# Shaping a nanobody against a helicase associated domain

The target is a helicase associated domain-containing protein from Streptomycetaceae, possibly just one domain of it: MQPLQAPSPTPAAGRAAKGPSKASQAFQRGLAALTQYIAREGHHRVPRSHTEQITVEGEVTPVRLGVFMSNTKQRRDKLGDPQRAALRELGIEWA

The starting nanobody, numbered sequentially rather than by an antibody scheme, is: QVQLVESGGGSVQAGGSLRLSCAASGSTSSVSIMGWFRQAPGKEREGVAALLPSIDFAYYADSVKGRFTVSLDNAKNTVYLQMNSLKPEDTALYYCAAFGRDLGGGSGSGLETYWGQGTQVTVSA

Backbone model:
């Protein structure tokens, strides 16, 4: 058995989920960039101007992580329950 | 409230391997990320490798990709760093780190960070 496990697909129910969208993929990239930042820096105080380089399907992809954090906080009332849970797991208290 | 104990450091020649271990104990249920940092003399501490198992995510610094593997034994709350093809540039004090939600007073201040005391890795030419 692999030591890693797939994320649970059962969020707080009732949120309408469509297939992958550009917005959903953008959030996933932001979350990956944030996780990588925390793993490297040991905190989540991301400067507004920070760009984090992540690898997506073998390609180095820039993510404007500071902007992602600011925009997501501003629009936090529009987050779905799985998105809130993922951010809270990383210690993001406003989520 | 989380205690981290590293082991497995030592001296090896270039090309050799070492496996570091970090056992976590205490209030570990809120720990989300476990990983490894290192600091060489005269350099800033840098992240080496880390896991966030809940989303099947692993991070590796570019300098160690393909040579180091991080893994977790959930039953033992122990994270490992397998270091292969070691280079003199890997010489550093290696720290285990754990990151998670604030469990204390519930003030919600964010990420709690826990550090081990470090274990020395020395790679000679």
């Amino acid at each position: 058995m692999q030591p890693l496990q797939a994320p649970s697909p059962t969020p707080a129910a009732g949120r309408a989920a469509k297939g992958p969208s550009k917005a959903s993929q953008a959030f996933q990239r932001g979350l990956a960039a944030l996780t990588q930042y925390i793993a490297r820096e040991g905190h989540h105080r991301v400067p507004r101007s920070h760009t984090e380089q992540i690898t997506v399907e073998g390609e180095v992809t820039p993510v404007r992580l500071g902007v992602f954090m600011s925009n997501t906080k501003q629009r936090r009332d529009k987050l779905g329950d799985p998105q809130r849970a993922a951010l809270r797991e990383l210690g993001i208290e406003w989520a | 409230q989380v205690q981290l104990v590293e082991s497995g450091g030592g001296s090896v020649q270039a090309g050799g391997s070492l496996r570091l271990s970090c056992a976590a104990s205490g209030s570990t249920s809120s720990v989300s990320i476990m990983g490894w940092f290192r600091q060489a003399p005269g350099k800033e501490r840098e992240g080496v490798a880390a896991l966030l198992p809940s989303i099947d995510f692993a991070y590796y610094a570019d300098s160690v990709k393909g040579r180091f593997t991080v893994s977790l034994d959930n039953a033992k709350n122990t994270v490992y760093l397998q270091m292969n093809s070691l280079k003199p540039e890997d010489t550093a004090l290696y720290y285990c780190a754990a990151f998670g939600r604030d469990l204390g007073g519930g003030s919600g201040s964010g990420l709690e960070t826990y550090w081990g005391q470090g274990t020395q890795v020395t790679v000679s030419a």

Nothing here is measured in a laboratory: every structure and every effect on binding is a model's prediction.

## CDR3 and its neighbour CDR2

What happens when the binder's CDR3 takes R to D at position 101 and S to F at position 109? The modelled interface deteriorates. Neither the starting design nor this variant docks reliably, so contacts cannot explain why, and neither replacement can be singled out.

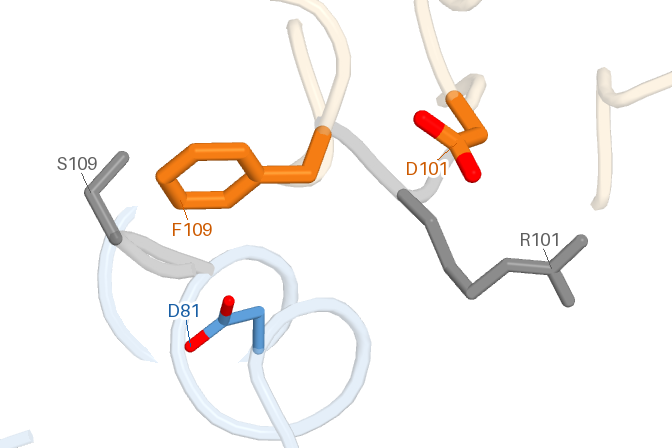
R to D at 101 and S to F at 109 near target D81, with the old binder laid onto the new pose; old side chains are gray, new ones orange and target residues blue. Only one of the repeated predictions is pictured each time, with dashes for its possible hydrogen bonds; the description keeps to bonds found in a majority of the models.

What about L to Y at position 111, also in CDR3? The modelled interface is essentially unchanged. Tyrosine offers a ring and a hydroxyl, but the binder's placement stays uncertain, and the starting design remains the incumbent.

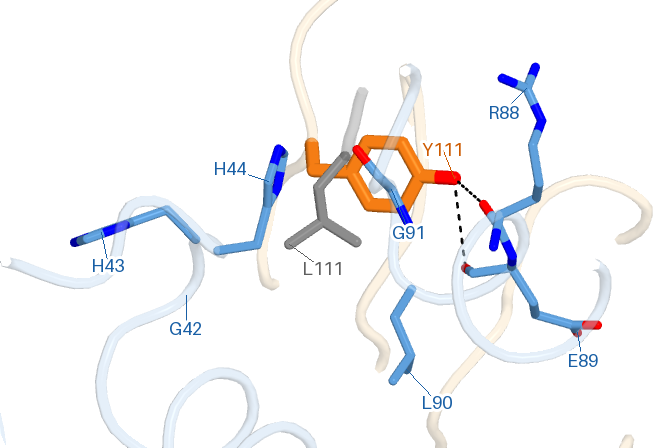
L to Y at 111, with target G42 to H44 and R88 to G91.

Does G to R at position 105 in the same loop matter? It leaves the modelled interface about where it was. With or without the added positive charge, there is no dependable pose to interpret.

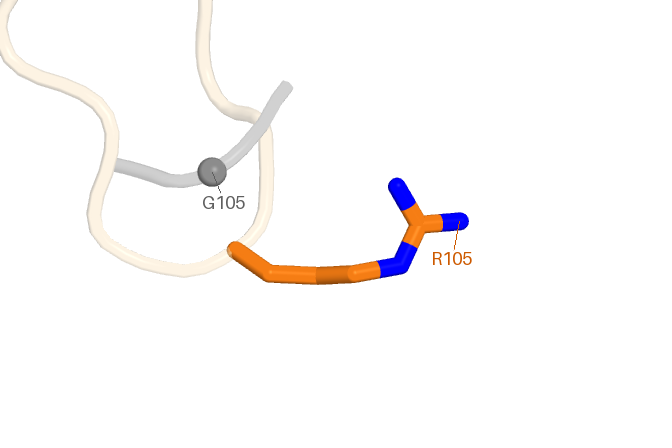
G to R at 105, with no target residue close enough to draw.

How does A to T at position 58, in CDR2, fare together with L to Y at position 111? The modelled interface improves, and this variant becomes the incumbent. A pose emerges in which binder Y111 hydrogen bonds to the backbone of target R88 and rests against L90 and G91. Binder T58 has no lasting target contact. Since the tyrosine alone changed little, the threonine appears to help indirectly, either by itself or in combination.

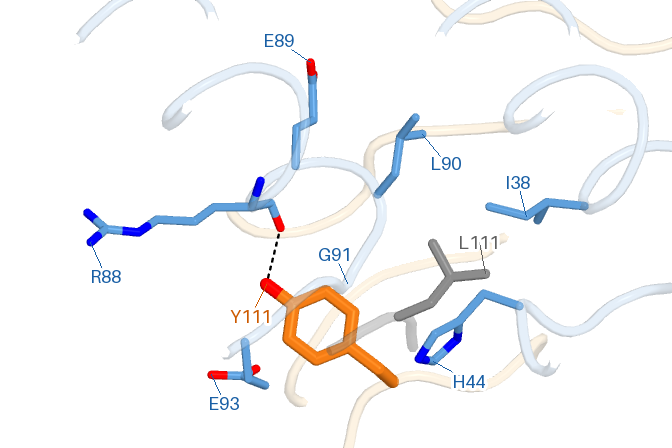
L to Y at 111, with target I38, H44, R88 to G91 and E93.

## The three loops at the target's helices

What does S to K at position 32, in CDR1, do? The modelled interface deteriorates sharply. The serine touches target E89 and hydrogen bonds to its backbone; with lysine, the binder has no reliable placement. A nearby glutamate might seem to invite a positive charge, but there may be too little room for so long a side chain.

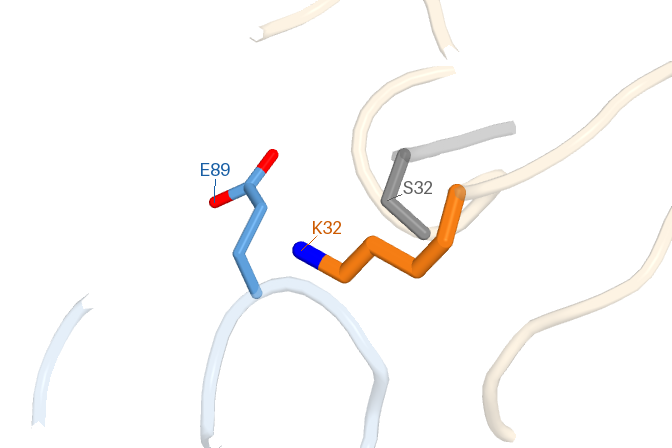
S to K at 32, beside target E89.

How does the binder respond to F to V at position 57, in CDR2? A large deterioration of the modelled interface follows. The phenylalanine lies against target T35 and Q36, whereas valine yields no trustworthy pose. Its short, branched side chain probably cannot cover the same stretch of helix.

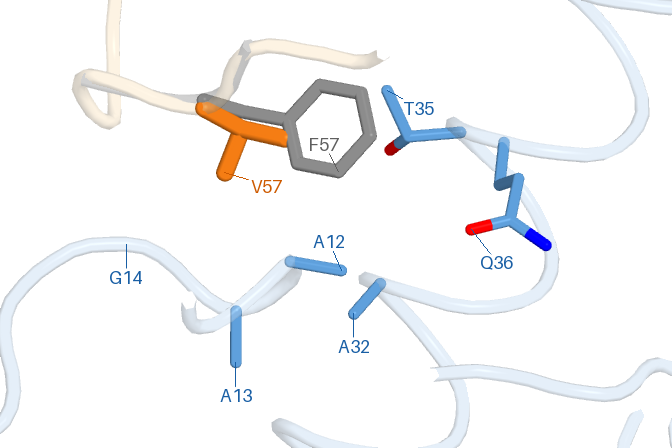
F to V at 57, with the variant laid onto the earlier design's pose and target A12 to G14, A32, T35 and Q36 drawn.

What comes of Y to S at position 111? The modelled interface holds roughly steady, and the incumbent keeps its tyrosine. The pose shifts, and serine trades the bond to target R88 and the contact with L90 for a hydrogen bond to H44, still touching G91. The ring seems dispensable here, perhaps because the new bond compensates.

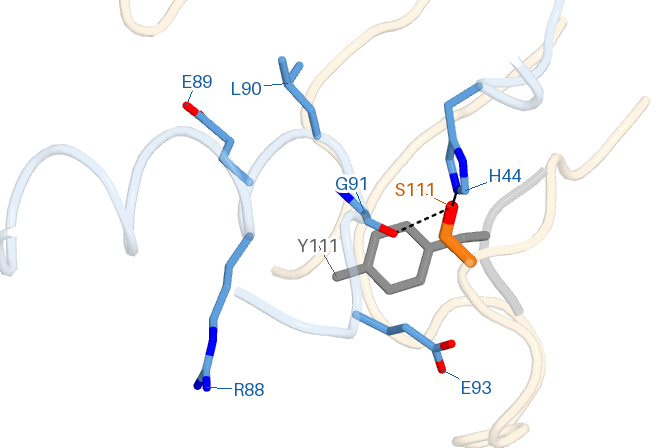
Y to S at 111, with target H44, R88 to G91 and E93.

And S to G at position 32? Little changes overall in the modelled interface, so serine stays. Glycine gives up the hydrogen bond and only grazes target E89. As the pose adjusts, binder I33 meets target T35, while binder Y111 leaves target L90. Taken with the lysine result, this suggests that small size matters more than the bond.

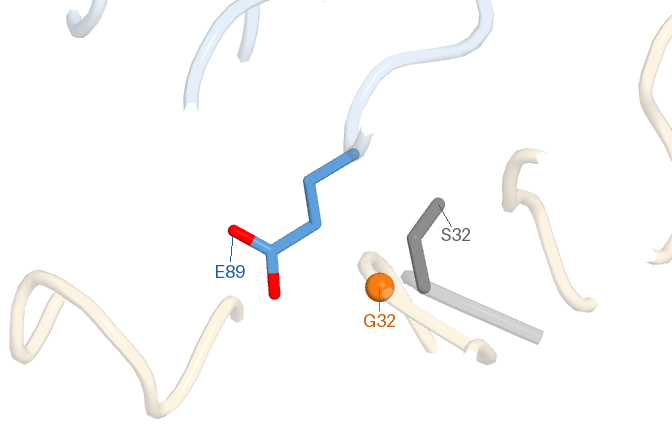
S to G at 32, beside target E89.

## CDR2 along the helix at T35

What is the effect of F to L at position 57? The modelled interface deteriorates, though less than with valine. The ring's packing on target T35 and Q36 again gives way to an uncertain pose. Leucine keeps more hydrophobic bulk than valine but apparently cannot stand in for a flat aromatic face.

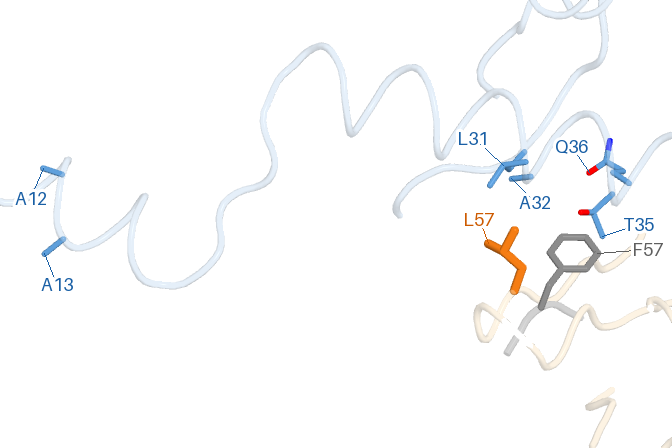
F to L at 57, with target A12, A13, L31, A32, T35 and Q36.

Where does L to N at position 52 lead? It improves the modelled interface and gives a new incumbent. Leucine merely leans on target T35; asparagine keeps that contact and adds a hydrogen bond, an amide being a natural partner for threonine. The pose also moves, bringing binder I33 onto target T35 and the binder's framework F37 onto target A39, which may contribute.

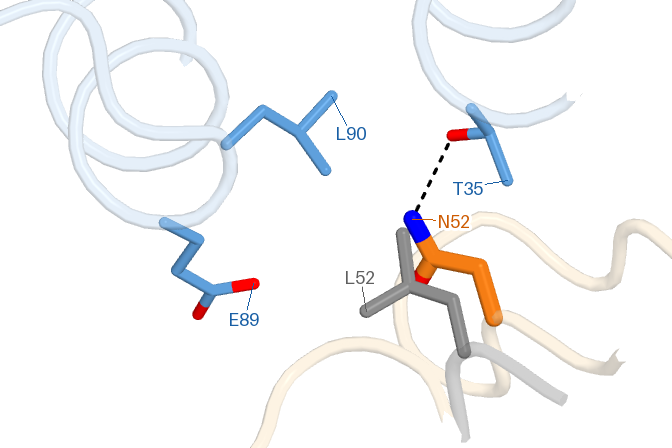
L to N at 52, with target T35, E89 and L90.

What follows from D to P at position 56? The modelled interface deteriorates badly. Neither residue contacts the target consistently, so contacts offer no explanation. Proline restricts the backbone and might distort the loop next to binder F57.

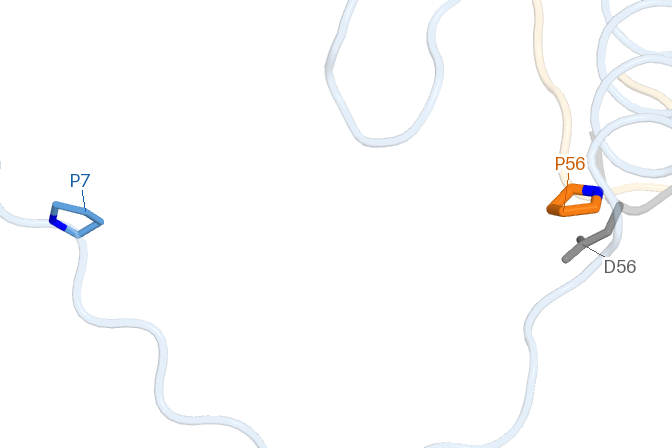
D to P at 56, near target P7.

How does F to N at position 57 turn out? Here the modelled interface deteriorates steeply. In the incumbent, the ring covers target A32, T35 and Q36, while asparagine only brushes the first two. All three substitutes are smaller and non-aromatic, which points to a need for broad packing against this helix.

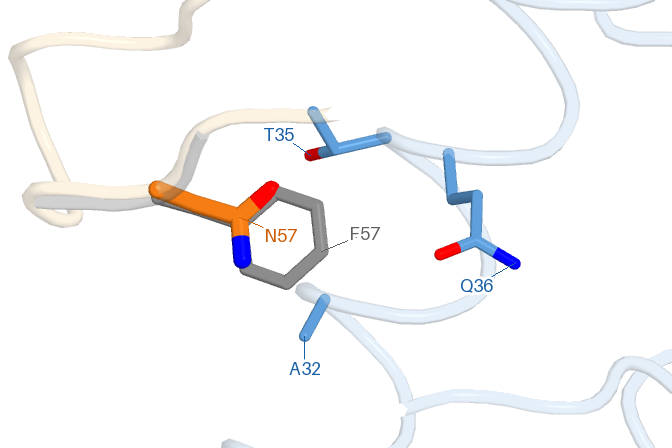
F to N at 57, with target A32, T35 and Q36.

## CDR3 around H44 and L90

What if F to I at position 99 accompanies Y to V at position 111, both in CDR3? The modelled interface deteriorates greatly, and no reliable pose survives. In the incumbent, binder F99 sits against target I38, H44 and L90, while binder Y111 touches H44, R88, L90 and G91 and bonds to the R88 backbone. Two rings leave the same patch at once, so this variant cannot separate their roles.

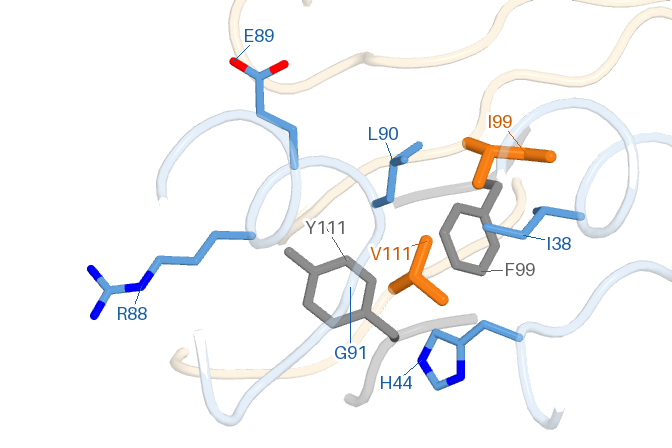
Y to V at 111 and F to I at 99, with target I38, H44 and R88 to G91.

Does S to G at position 109 make a difference? The modelled interface improves, and the glycine is carried forward in the incumbent. The pose shifts, but neither residue holds a steady target contact, so no direct interaction explains the gain. Glycine's flexibility may let the loop settle more comfortably.

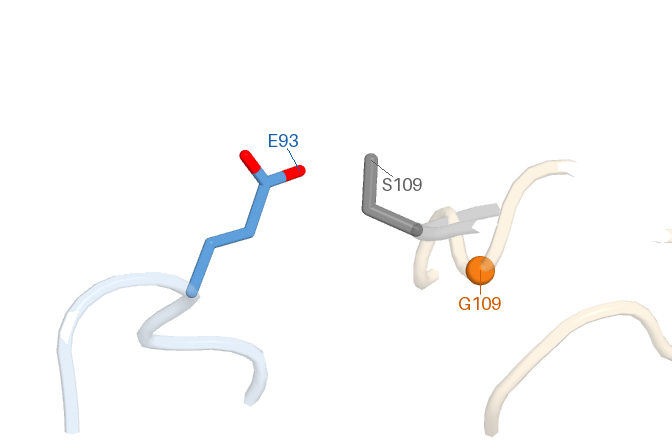
S to G at 109, near target E93.

What does F to I at position 99 do alone? It makes the modelled interface deteriorate severely. The ring nestles among target I38, H44, L90 and G91, and with isoleucine the docking becomes uncertain. Hydrophobicity alone seems insufficient without the ring's size and shape. This replacement could also account for the result of its pairing with valine at 111.

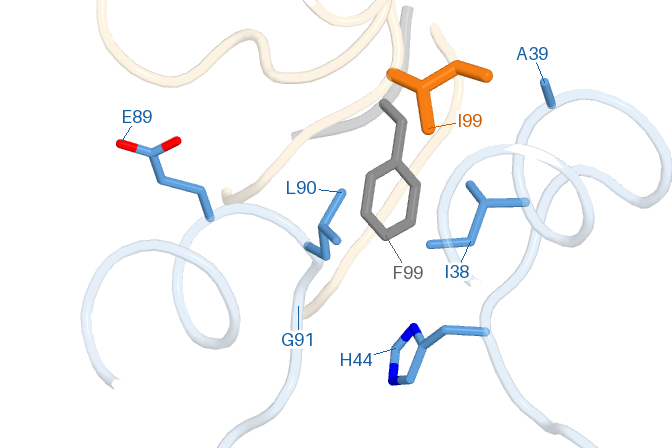
F to I at 99, with target I38, A39, H44 and E89 to G91.

## CDR2 and the base of CDR3

How does N to G at position 52 play out? The modelled interface suffers a major deterioration. Both the hydrogen bond and the packing on target T35 vanish. In the shifted pose, binder F37 leaves target A39, binder I55 leaves target L31, and binder F57 slides from target A32 to A39. Position 52 seems to need a side chain that reaches T35, preferably one that can bond to it.

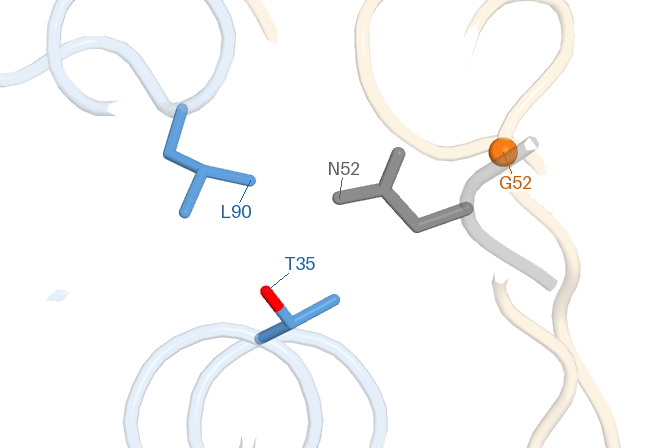
N to G at 52, with target T35 and L90.

What results from P to W at position 53, in CDR2, with T to A at position 113, in CDR3? The modelled interface deteriorates heavily. Tryptophan loses proline's contact with target M1, and alanine loses threonine's hydrogen bond to the backbone of target G42, hardly touching it. The pose moves, taking binder F99 off target H44, L90 and G91 and onto G42. A new salt bridge between binder R101 and target E89 does not make up the loss, which cannot be assigned to either replacement alone.

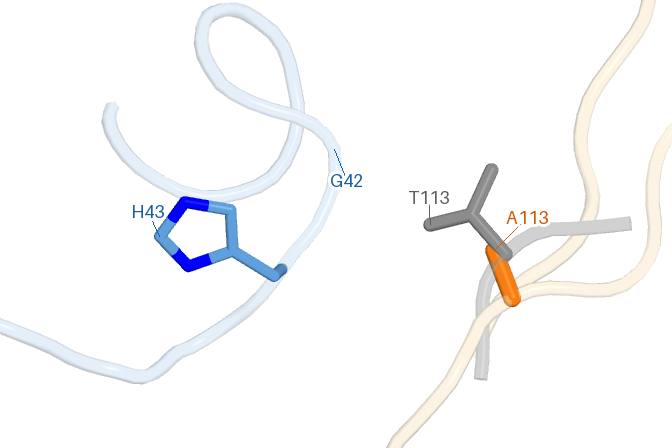
T to A at 113, with target G42 and H43.

## What the target asks of a binder

The best design carries L to N at position 52, A to T at 58, S to G at 109 and L to Y at 111. Its modelled interface is confidently placed and greatly improved over the start: QVQLVESGGGSVQAGGSLRLSCAASGSTSSVSIMGWFRQAPGKEREGVAALNPSIDFTYYADSVKGRFTVSLDNAKNTVYLQMNSLKPEDTALYYCAAFGRDLGGGSGGGYETYWGQGTQVTVSA

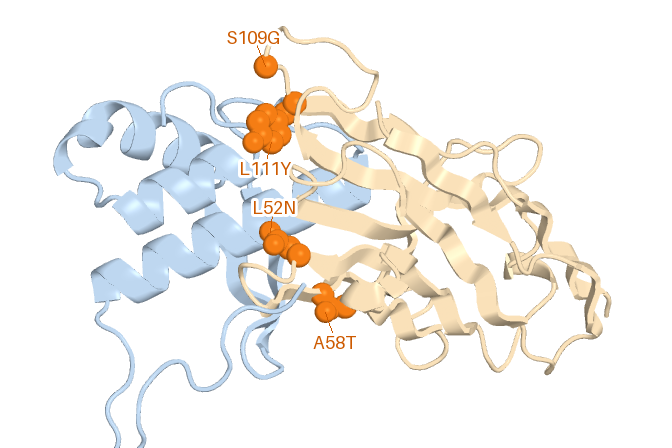
The final complex, with the target pale blue, the binder pale orange and side chains that differ from the start as orange spheres.

The predictions favor two aromatic anchors on the binder: F57 against target A32, T35 and Q36, and F99 among target I38, H44, L90 and G91. They also favor asparagine at binder position 52, bonding to target T35, and a small residue at 32, beside target E89. Binder position 111 accepts tyrosine or serine, each finding a hydrogen bond, while T58 and G109 appear to help indirectly.

Further support comes from binder I33, F37 and Y59 along the target's T35 helix, and from hydrogen bonds of binder S54 to target E89 and binder T113 to target G42, though none is tested alone.

The predictions argue against smaller, non-aromatic residues at either anchor, lysine at 32, glycine at 52 and proline at 56. They also disfavor tryptophan at 53 paired with alanine at 113, and, in the starting design, aspartate at 101 paired with phenylalanine at 109.